The target, maleylacetoacetate isomerase from Dictyostelium discoideum: MTENKTVLYSYWRSSCSWRVRVALAYKKIKYEYKAIHLLKDGGQQKSDEYSKLNPMKAIPTLEIDGHIIGQSLAILEYLEETHPENPLMPKGSYERAIARQMMQIIGSDIQPLQNLKVLGLIAQYSGDDSKKSEWARTVITNGFNGLEKLLEKHSGKFCVGDSVSFADLCLPAQVYNANRFNVDMTPYPNITRVNQHLLTIPEFIEALPQNQPDAEPQC

The starting design, a 92-residue minibinder: SKELDKKISSFQKIQQNLDIGMENFADYEESHGKKPDPKVAKELLKSAKKVVKIAKKLIKENPGDAIVYYLKKELKWNKKIVKFLKKYIKEN

Predicted complex (target, then binder):
Amino acid sequence: MTENKTVLYSYWRSSCSWRVRVALAYKKIKYEYKAIHLLKDGGQQKSDEYSKLNPMKAIPTLEIDGHIIGQSLAILEYLEETHPENPLMPKGSYERAIARQMMQIIGSDIQPLQNLKVLGLIAQYSGDDSKKSEWARTVITNGFNGLEKLLEKHSGKFCVGDSVSFADLCLPAQVYNANRFNVDMTPYPNITRVNQHLLTIPEFIEALPQNQPDAEPQC
Amino acid sequence: SKELDKKISSFQKIQQNLDIGMENFADYEESHGKKPDPKVAKELLKSAKKVVKIAKKLIKENPGDAIVYYLKKELKWNKKIVKFLKKYIKEN
């Protein structure tokens, strides 16, 4: 047990916070859960207090080992480098590259283009709130078309072969968003199959949004 | 078993649809400036009660430790949903 506290600034429905919760659970790292509600008080992530922790005014933020780290994907890399037990990446350089390719499809080409901030701008600029869902479906479908082809080549029980990688940490939240925005998932049998397998893993179950301390039906 | 796996997958789909419906319900007032129609709450309540019933049945079938853990968590969550929706319907 370290003398420094470990604190995850999270919101139970946040896709990016979900990734980090899986990583912390899988690595058996105990932490204090500190809820930052994205809809209350105009978005608590926008407060002056929170912005000192995260200049992007975004969640998650992880306080660990006396450091404060934003960006979920950077947090995953930090945790893999500093807490090597229960690894979240394969050993082979090619398999690691493929896991990061899949992770970056979700983390760079899908999620940022359909996050709360961007969807708000789409509604504002179009003058039509229904455009949020249309935009999100397009972005997710384009990314899943590519991701499914990579899974076709590389997946086993997991996104890359038969061991967990960073791609698996990103997948559940993105599948949730796909269903949230009514993406037709029938073209994506490998995405669906791998995601269903992840639910059989206790650490992935623990990280589910509804299992978090701040989960409430009206939030 | 294959039959039990299909039941778990079917449960997951029903649960996910309910969670999406609940998210839309929770976001409605922000988006529209008025409270959601109690008829929507009644439909969600029917779905939540169904999820609770199915989760209890599947737990009794003992589908393995990890899946039982998942189902018990979902049961706890969906009981919160039932309680919330009943209160909403009574007050609106």

Every structure and outcome here was computed, and none was measured. The binder met the target with two helices. Helix 1 ran past the target's Y176, N179 and two arginines, R13 and R180. Helix 3 covered the hydrophobic target residues I205 and L208 and continued along the target's C-terminal loop, around P217.

## Variant 1: N17Q/A26G/K73S

In the starting binder, N17 had no stable partner, A26 rested against target Q218 and C219, and K73 lay on target N211. Carrying these swaps, the binder was predicted to attach about as firmly as before, so the starting design was kept.

All three new residues only grazed the target, with Q17 near N179, G26 near Q218 and S73 near I205, Q210 and N211. The lost packing may have been worth little, or been offset by new contacts elsewhere.

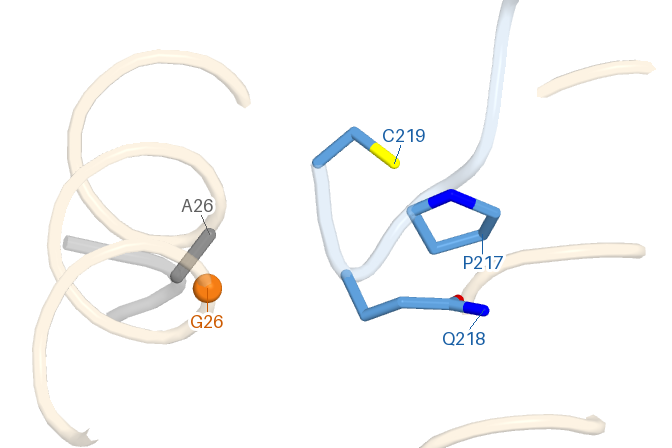
A26G beside target P217, Q218 and C219, with the old side chain in gray, the new residue in orange and the target's residues in blue. Only one of the repeated predictions is pictured each time, with dashes for its possible hydrogen bonds; the text counts only contacts that most of the models share.

## Variant 2: Q16A/I20L

Binder Q16 hydrogen-bonded to target N179, and I20 packed against target N179 and R180. The prediction marked this pair as probably a better binder, and it became the best design so far.

A16 settled against target Y176, N179 and R180, while L20 reached R180 and F181. Several hydrogen bonds disappeared, but binder N17 gained one to the target backbone at N179. Helix 1 may have seated better overall, though neither swap could be credited alone.

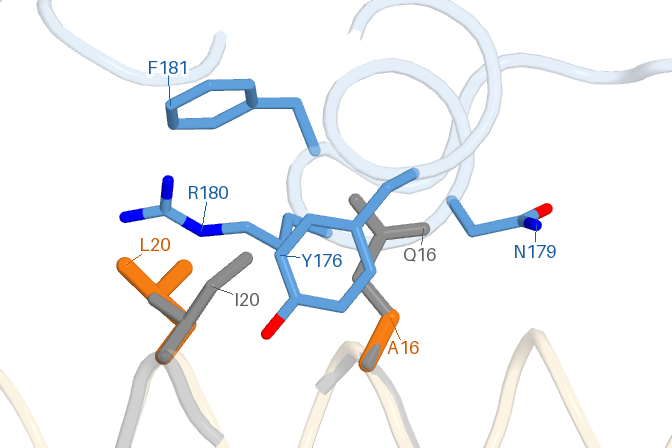
Q16A/I20L near target Y176, N179, R180 and F181, with the old binder laid onto the new pose.

## Variant 3: Q12H/A16I

Binder Q12 only brushed target N179, Q196 and L199, while A16 sat against Y176, N179 and R180. With these swaps in place, predicted binding stayed level, and neither was kept.

H12 leaned on target L199, and I16 retained Y176 and N179, but binder N17 lost its bond to the N179 backbone. Position 16 apparently had room for a branched side chain, with no net benefit here.

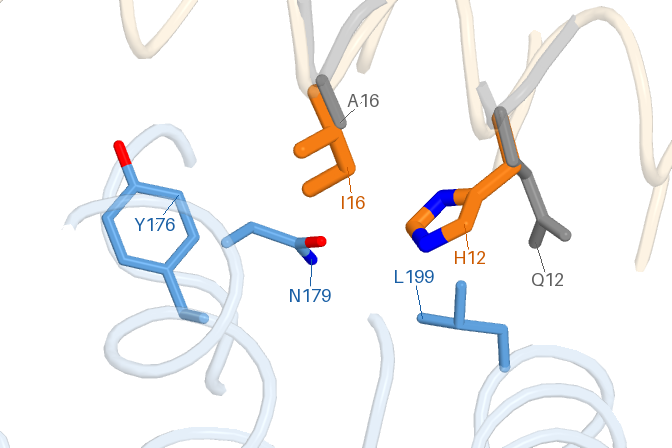
Q12H/A16I near target Y176, N179 and L199, with the old binder superimposed on the new pose.

## Variant 4: E23M/A26F/I81W

Binder E23 formed salt bridges with target R13 and R180, A26 touched Q218 and C219, and I81 lay on P217. These swaps gave what was predicted to be a far poorer binder than the best design so far, and they were dropped.

M23 packed against target R13 and L39 but had no charge to pair with the arginines. F26 spread over target P217 to C219, and W81 hydrogen-bonded to the P217 backbone. Losing the glutamate was a plausible cause, even though binder D19 took up both salt bridges. Added bulk against the target's tail could also have contributed.

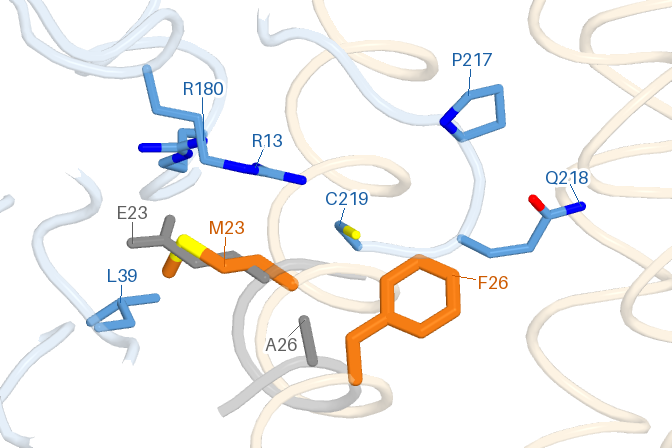
E23M and A26F among target R13, L39, R180, P217, Q218 and C219.

## Variant 5: A16G/N17Q/K73S

Binder A16 contacted target Y176, N179 and R180, N17 hydrogen-bonded to N182 and the backbone of N179 and R180, and K73 rested on N211. The modelled interaction gained strength over the best design so far, and all three swaps were carried forward.

G16 made only slight contact, Q17 kept the bond to target N182, and S73 hydrogen-bonded to target Q210 and N211. Binder K13 also bonded to N182. These polar contacts may have helped, but N17Q and K73S had been part of the neutral variant 1, so any benefit probably depended on the surrounding residues.

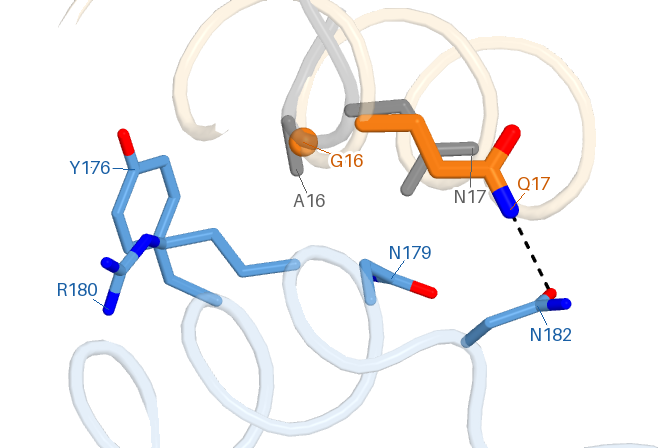
A16G and N17Q beside target Y176, N179, R180 and N182.

## Variant 6: Q12D/S73Y

Both old residues made hydrogen bonds, Q12 to target Q196 and S73 to target Q210 and N211. Carrying this pair, the binder was expected to attach less firmly, and the variant was set aside.

Those bonds were gone. D12 barely reached target N179, and Y73 lay against I205 and N211. A short, charged side chain may have been poorly suited to a spot near the target's hydrophobic L199, although this variant could not separate the two swaps.

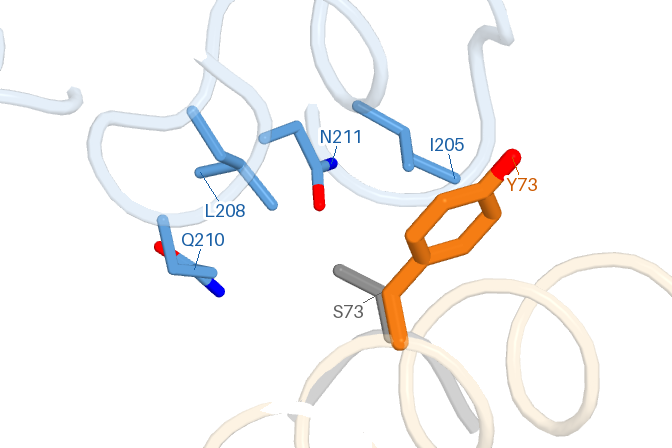
S73Y beside target I205, L208, Q210 and N211.

## Variant 7: D5S/S31K/A66P

Binder D5 touched target Q196, S31 had no lasting contact, and A66 sat on target T200. The computed verdict was probably a slightly better binder, and this became the best design so far.

S5 hydrogen-bonded to target Q196 through both side chain and backbone, and binder S9 bonded to it too. P66 stayed on T200, while neighboring I67 gained target L199. These small gains may have outweighed the placement of K31 near the like charge of target K132.

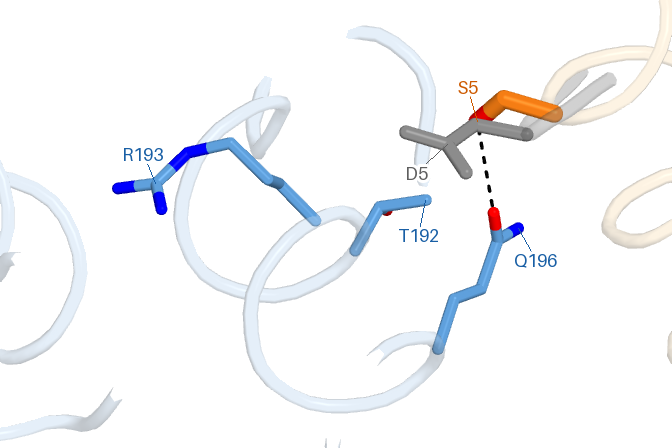
D5S near target T192, R193 and Q196.

## Variant 8: S5D/W77F/N78D

Binder S5 bonded to target Q196, W77 nestled among target W12, Q210, A215, E216 and P217, and N78 had no regular partner. With these swaps in place, computed binding held level, and none was retained.

F77 reached the same residues as the tryptophan, suggesting that a smaller ring was enough, and D78 stayed unengaged. D5 touched Q196 without hydrogen bonds, so the serine's bonds were probably not decisive.

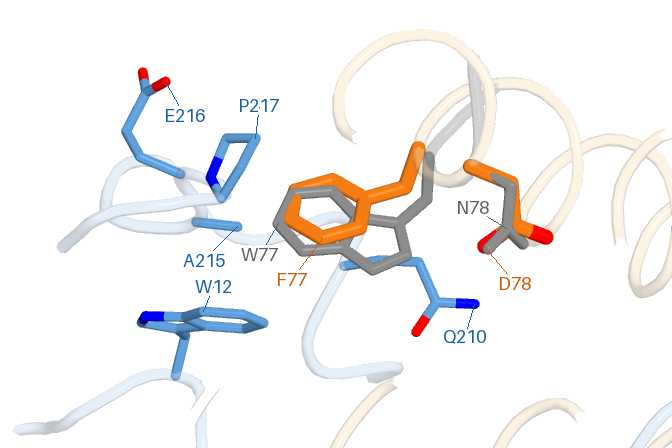
W77F and N78D with target W12, Q210, A215, E216 and P217.

## Variant 9: Q12L/D27L/W77F

Binder Q12 now skimmed target N179, N195, Q196 and L199, D27 touched L39, and W77 lay between target W12 and the C-terminal loop. The variant was predicted to be on par with the best design so far, which stayed unchanged.

L12 packed against target L199, L27 remained on L39, and F77 again kept the tryptophan's partners. Extra hydrophobic surface at positions 12 and 27 seemed to add little.

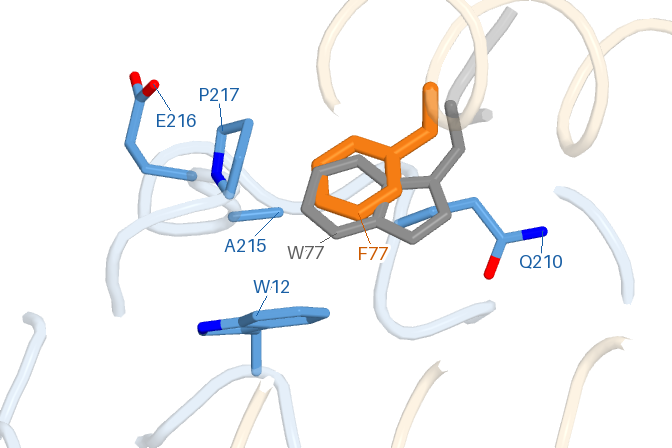
W77F among target W12, Q210, A215, E216 and P217.

## Variant 10: Y70A/S73Q/I81W

Binder Y70 covered target L199, I205 and L208, S73 bonded to Q210 and N211, and I81 touched P217. The modelled interaction kept the strength of the best design so far, and the swaps were not adopted.

A70 gave up target L208, but Q73 packed against I205, L208 and N211, perhaps compensating. W81 remained on P217. Its tolerance here pointed toward E23M or A26F as the likelier trouble in variant 4.

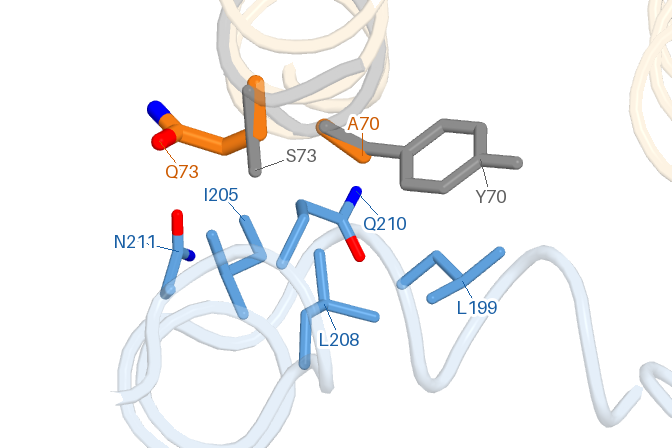
Y70A and S73Q beside target L199, I205, L208, Q210 and N211.

## Variant 11: Q12F/G16Q/S73K

Binder Q12 and G16 made only glancing contacts around target N179, whereas S73 bonded to Q210 and N211. Carrying these swaps, the binder was predicted to hold with about equal firmness, and they were left behind.

F12 lay on target Q196 and L199, Q16 hydrogen-bonded to N179 and touched Y176, and K73 only brushed I205 and N211. Gains on helix 1 may have balanced losses on helix 3, or these positions may simply have been permissive.

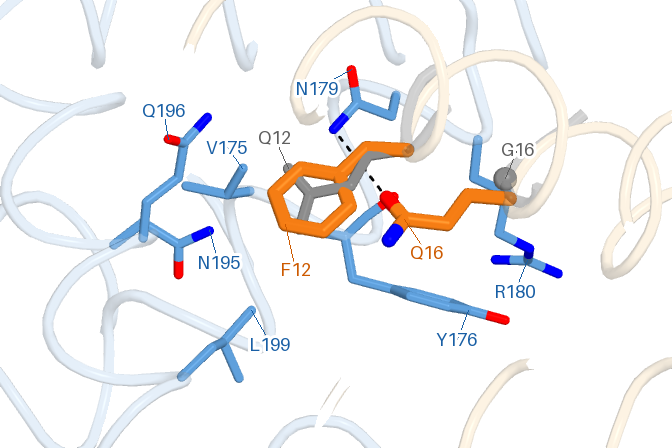
Q12F and G16Q near target Y176, N179, R180, Q196 and L199.

## Variant 12: S5N/W77H

Binder S5 bonded to target Q196, and W77 spanned target W12, Q210 and A215 to P217. The prediction read as probably a neutral change, so the best design so far stood.

N5 kept the backbone bond to Q196. H77 held only W12 and Q210, which suggested that the ring's contacts farther along the target's tail were dispensable.

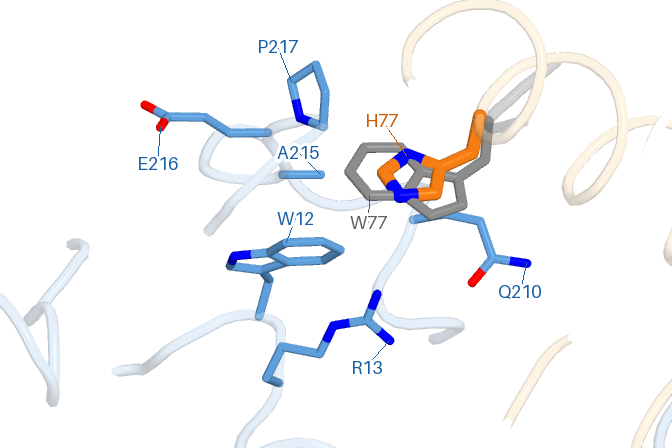
W77H with target W12, R13, Q210, A215, E216 and P217.

## Variant 13: L20Q/E30Y/Y70I

Binder L20 lay on target R180 and F181, E30 bonded to the backbone of D41 and G42, and Y70 covered L199, I205 and L208. With these swaps in place, expected binding stayed level, and none was carried on.

Q20 hydrogen-bonded to target R180, Y30 packed against H37, L39 and K40, and I70 retained L199 and L208. Packing and hydrogen bonding seemed to have been traded about evenly.

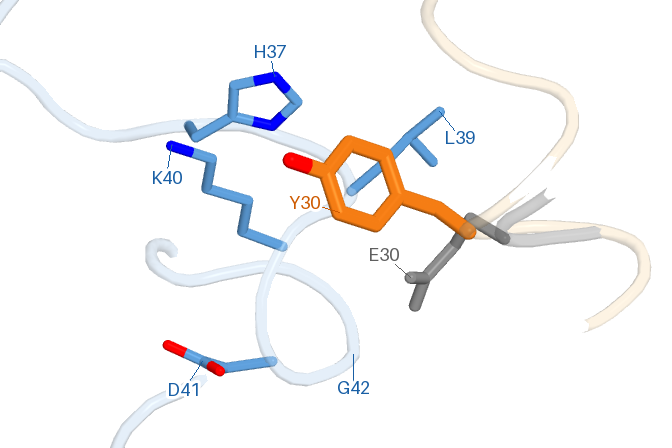
E30Y beside target H37, L39, K40, D41 and G42.

## Variant 14: S73Y/W77F

Binder S73 bonded to target Q210 and N211, a helical turn from where W77 met target W12 and the C-terminal loop. This pair was computed to be on par with the best design so far and was not kept.

Y73 exchanged the hydrogen bonds for packing against target I205 and N211, and F77 preserved the ring contacts. Because tyrosine was tolerated here, Q12D became the likelier cause of the decline in variant 6, though the backgrounds differed.

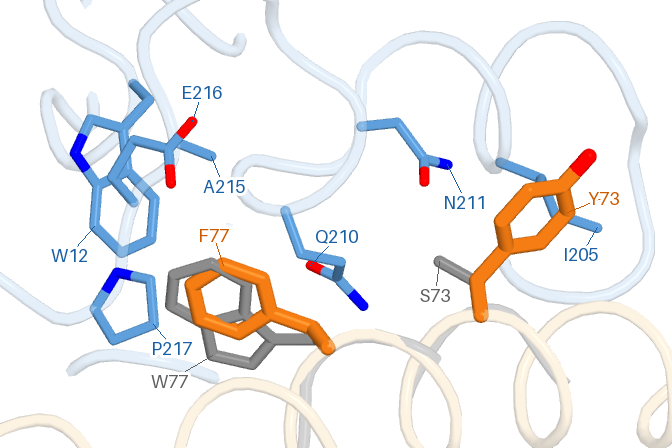
S73Y/W77F among target W12, I205, Q210, N211 and A215 to P217.

## Variant 15: L20D/W77F

Binder L20 rested on target R180 and F181, and W77 occupied its niche beside target W12. The predicted interaction matched the strength of the best design so far, which was retained.

D20 lost target F181 but formed a salt bridge with R180, and F77 behaved as before. Arginine offers both a nonpolar stem and a charged tip, which may explain why leucine, glutamine and aspartate all served at position 20.

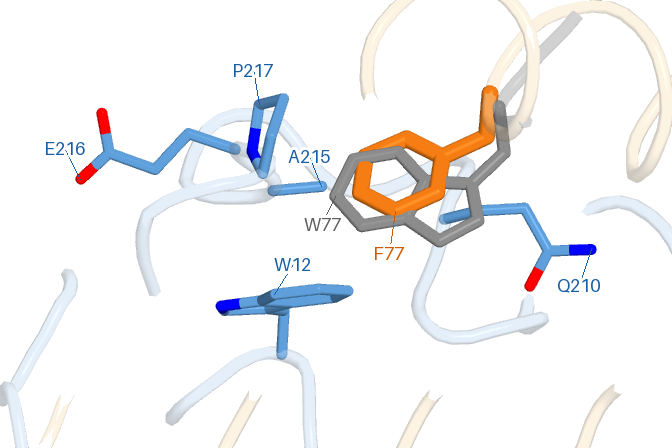
W77F beside target W12, Q210, A215, E216 and P217.

## Variant 16: Q12L/M22V

Binder Q12 lightly touched target N179, N195, Q196 and L199, and M22 lay against P217. Carrying this pair, the binder was expected to attach about as firmly, and neither swap was taken up.

L12 gained packing against target L199, while the shorter V22 scarcely reached P217. A small gain and a small loss may have cancelled.

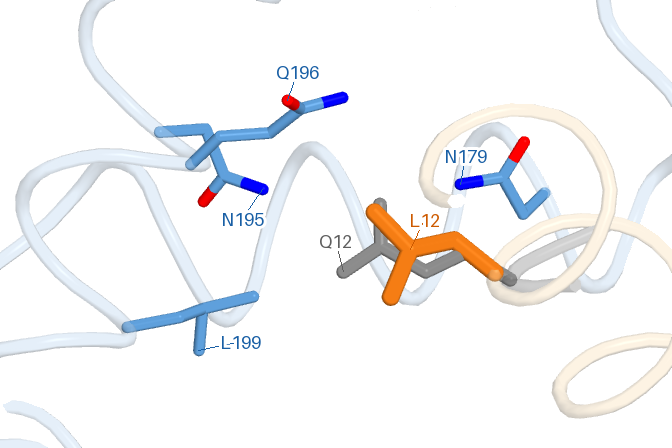
Q12L near target N179, N195, Q196 and L199.

## The design and its target

The overall best was variant 7, which carried D5S/Q16G/N17Q/I20L/S31K/A66P/K73S and was predicted to bind far better than the start, with a confidently modelled interface.

Its sequence: SKELSKKISSFQKIQGQLDLGMENFADYEEKHGKKPDPKVAKELLKSAKKVVKIAKKLIKENPGDPIVYYLKSELKWNKKIVKFLKKYIKEN

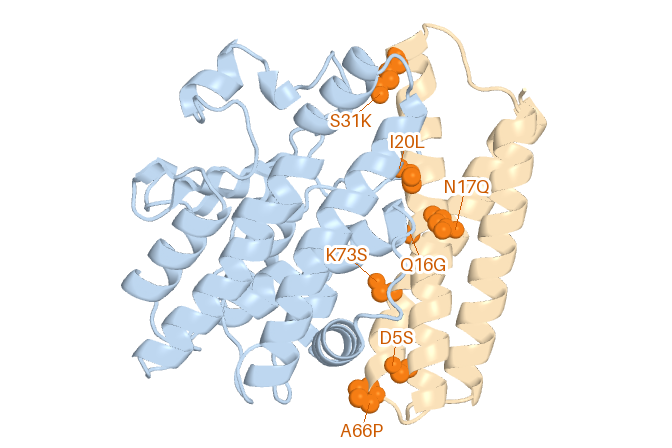
The whole final complex, with the target in pale blue, the binder in pale orange and the side chains that differ from the start as orange spheres.

On helix 1, the predictions favored an acidic E23 facing target R13 and R180, with L20 on R180 and F181, although polar residues that engaged R180 also served at position 20. Hydrogen-bonding side chains lined the same helix, with S5 and S9 at target Q196, K13 and Q17 at N182, and D19 at Y176. Shrinking position 16 accompanied two improvements, but larger residues were tolerated there.

On helix 3, they favored nonpolar packing by P66, I67 and Y70 across target L199, T200, I205 and L208, and by I81 and F84 on P217. Tryptophan, phenylalanine and histidine all supplied a workable ring at position 77, against target W12 and Q210. Serine at 73 bonded to Q210 and N211 but was replaceable.

The predictions argued against removing the charge at binder position 23 while adding bulk at 26, and probably against aspartate at 12. Both warnings came from combined swaps, so neither could be pinned on one residue with certainty.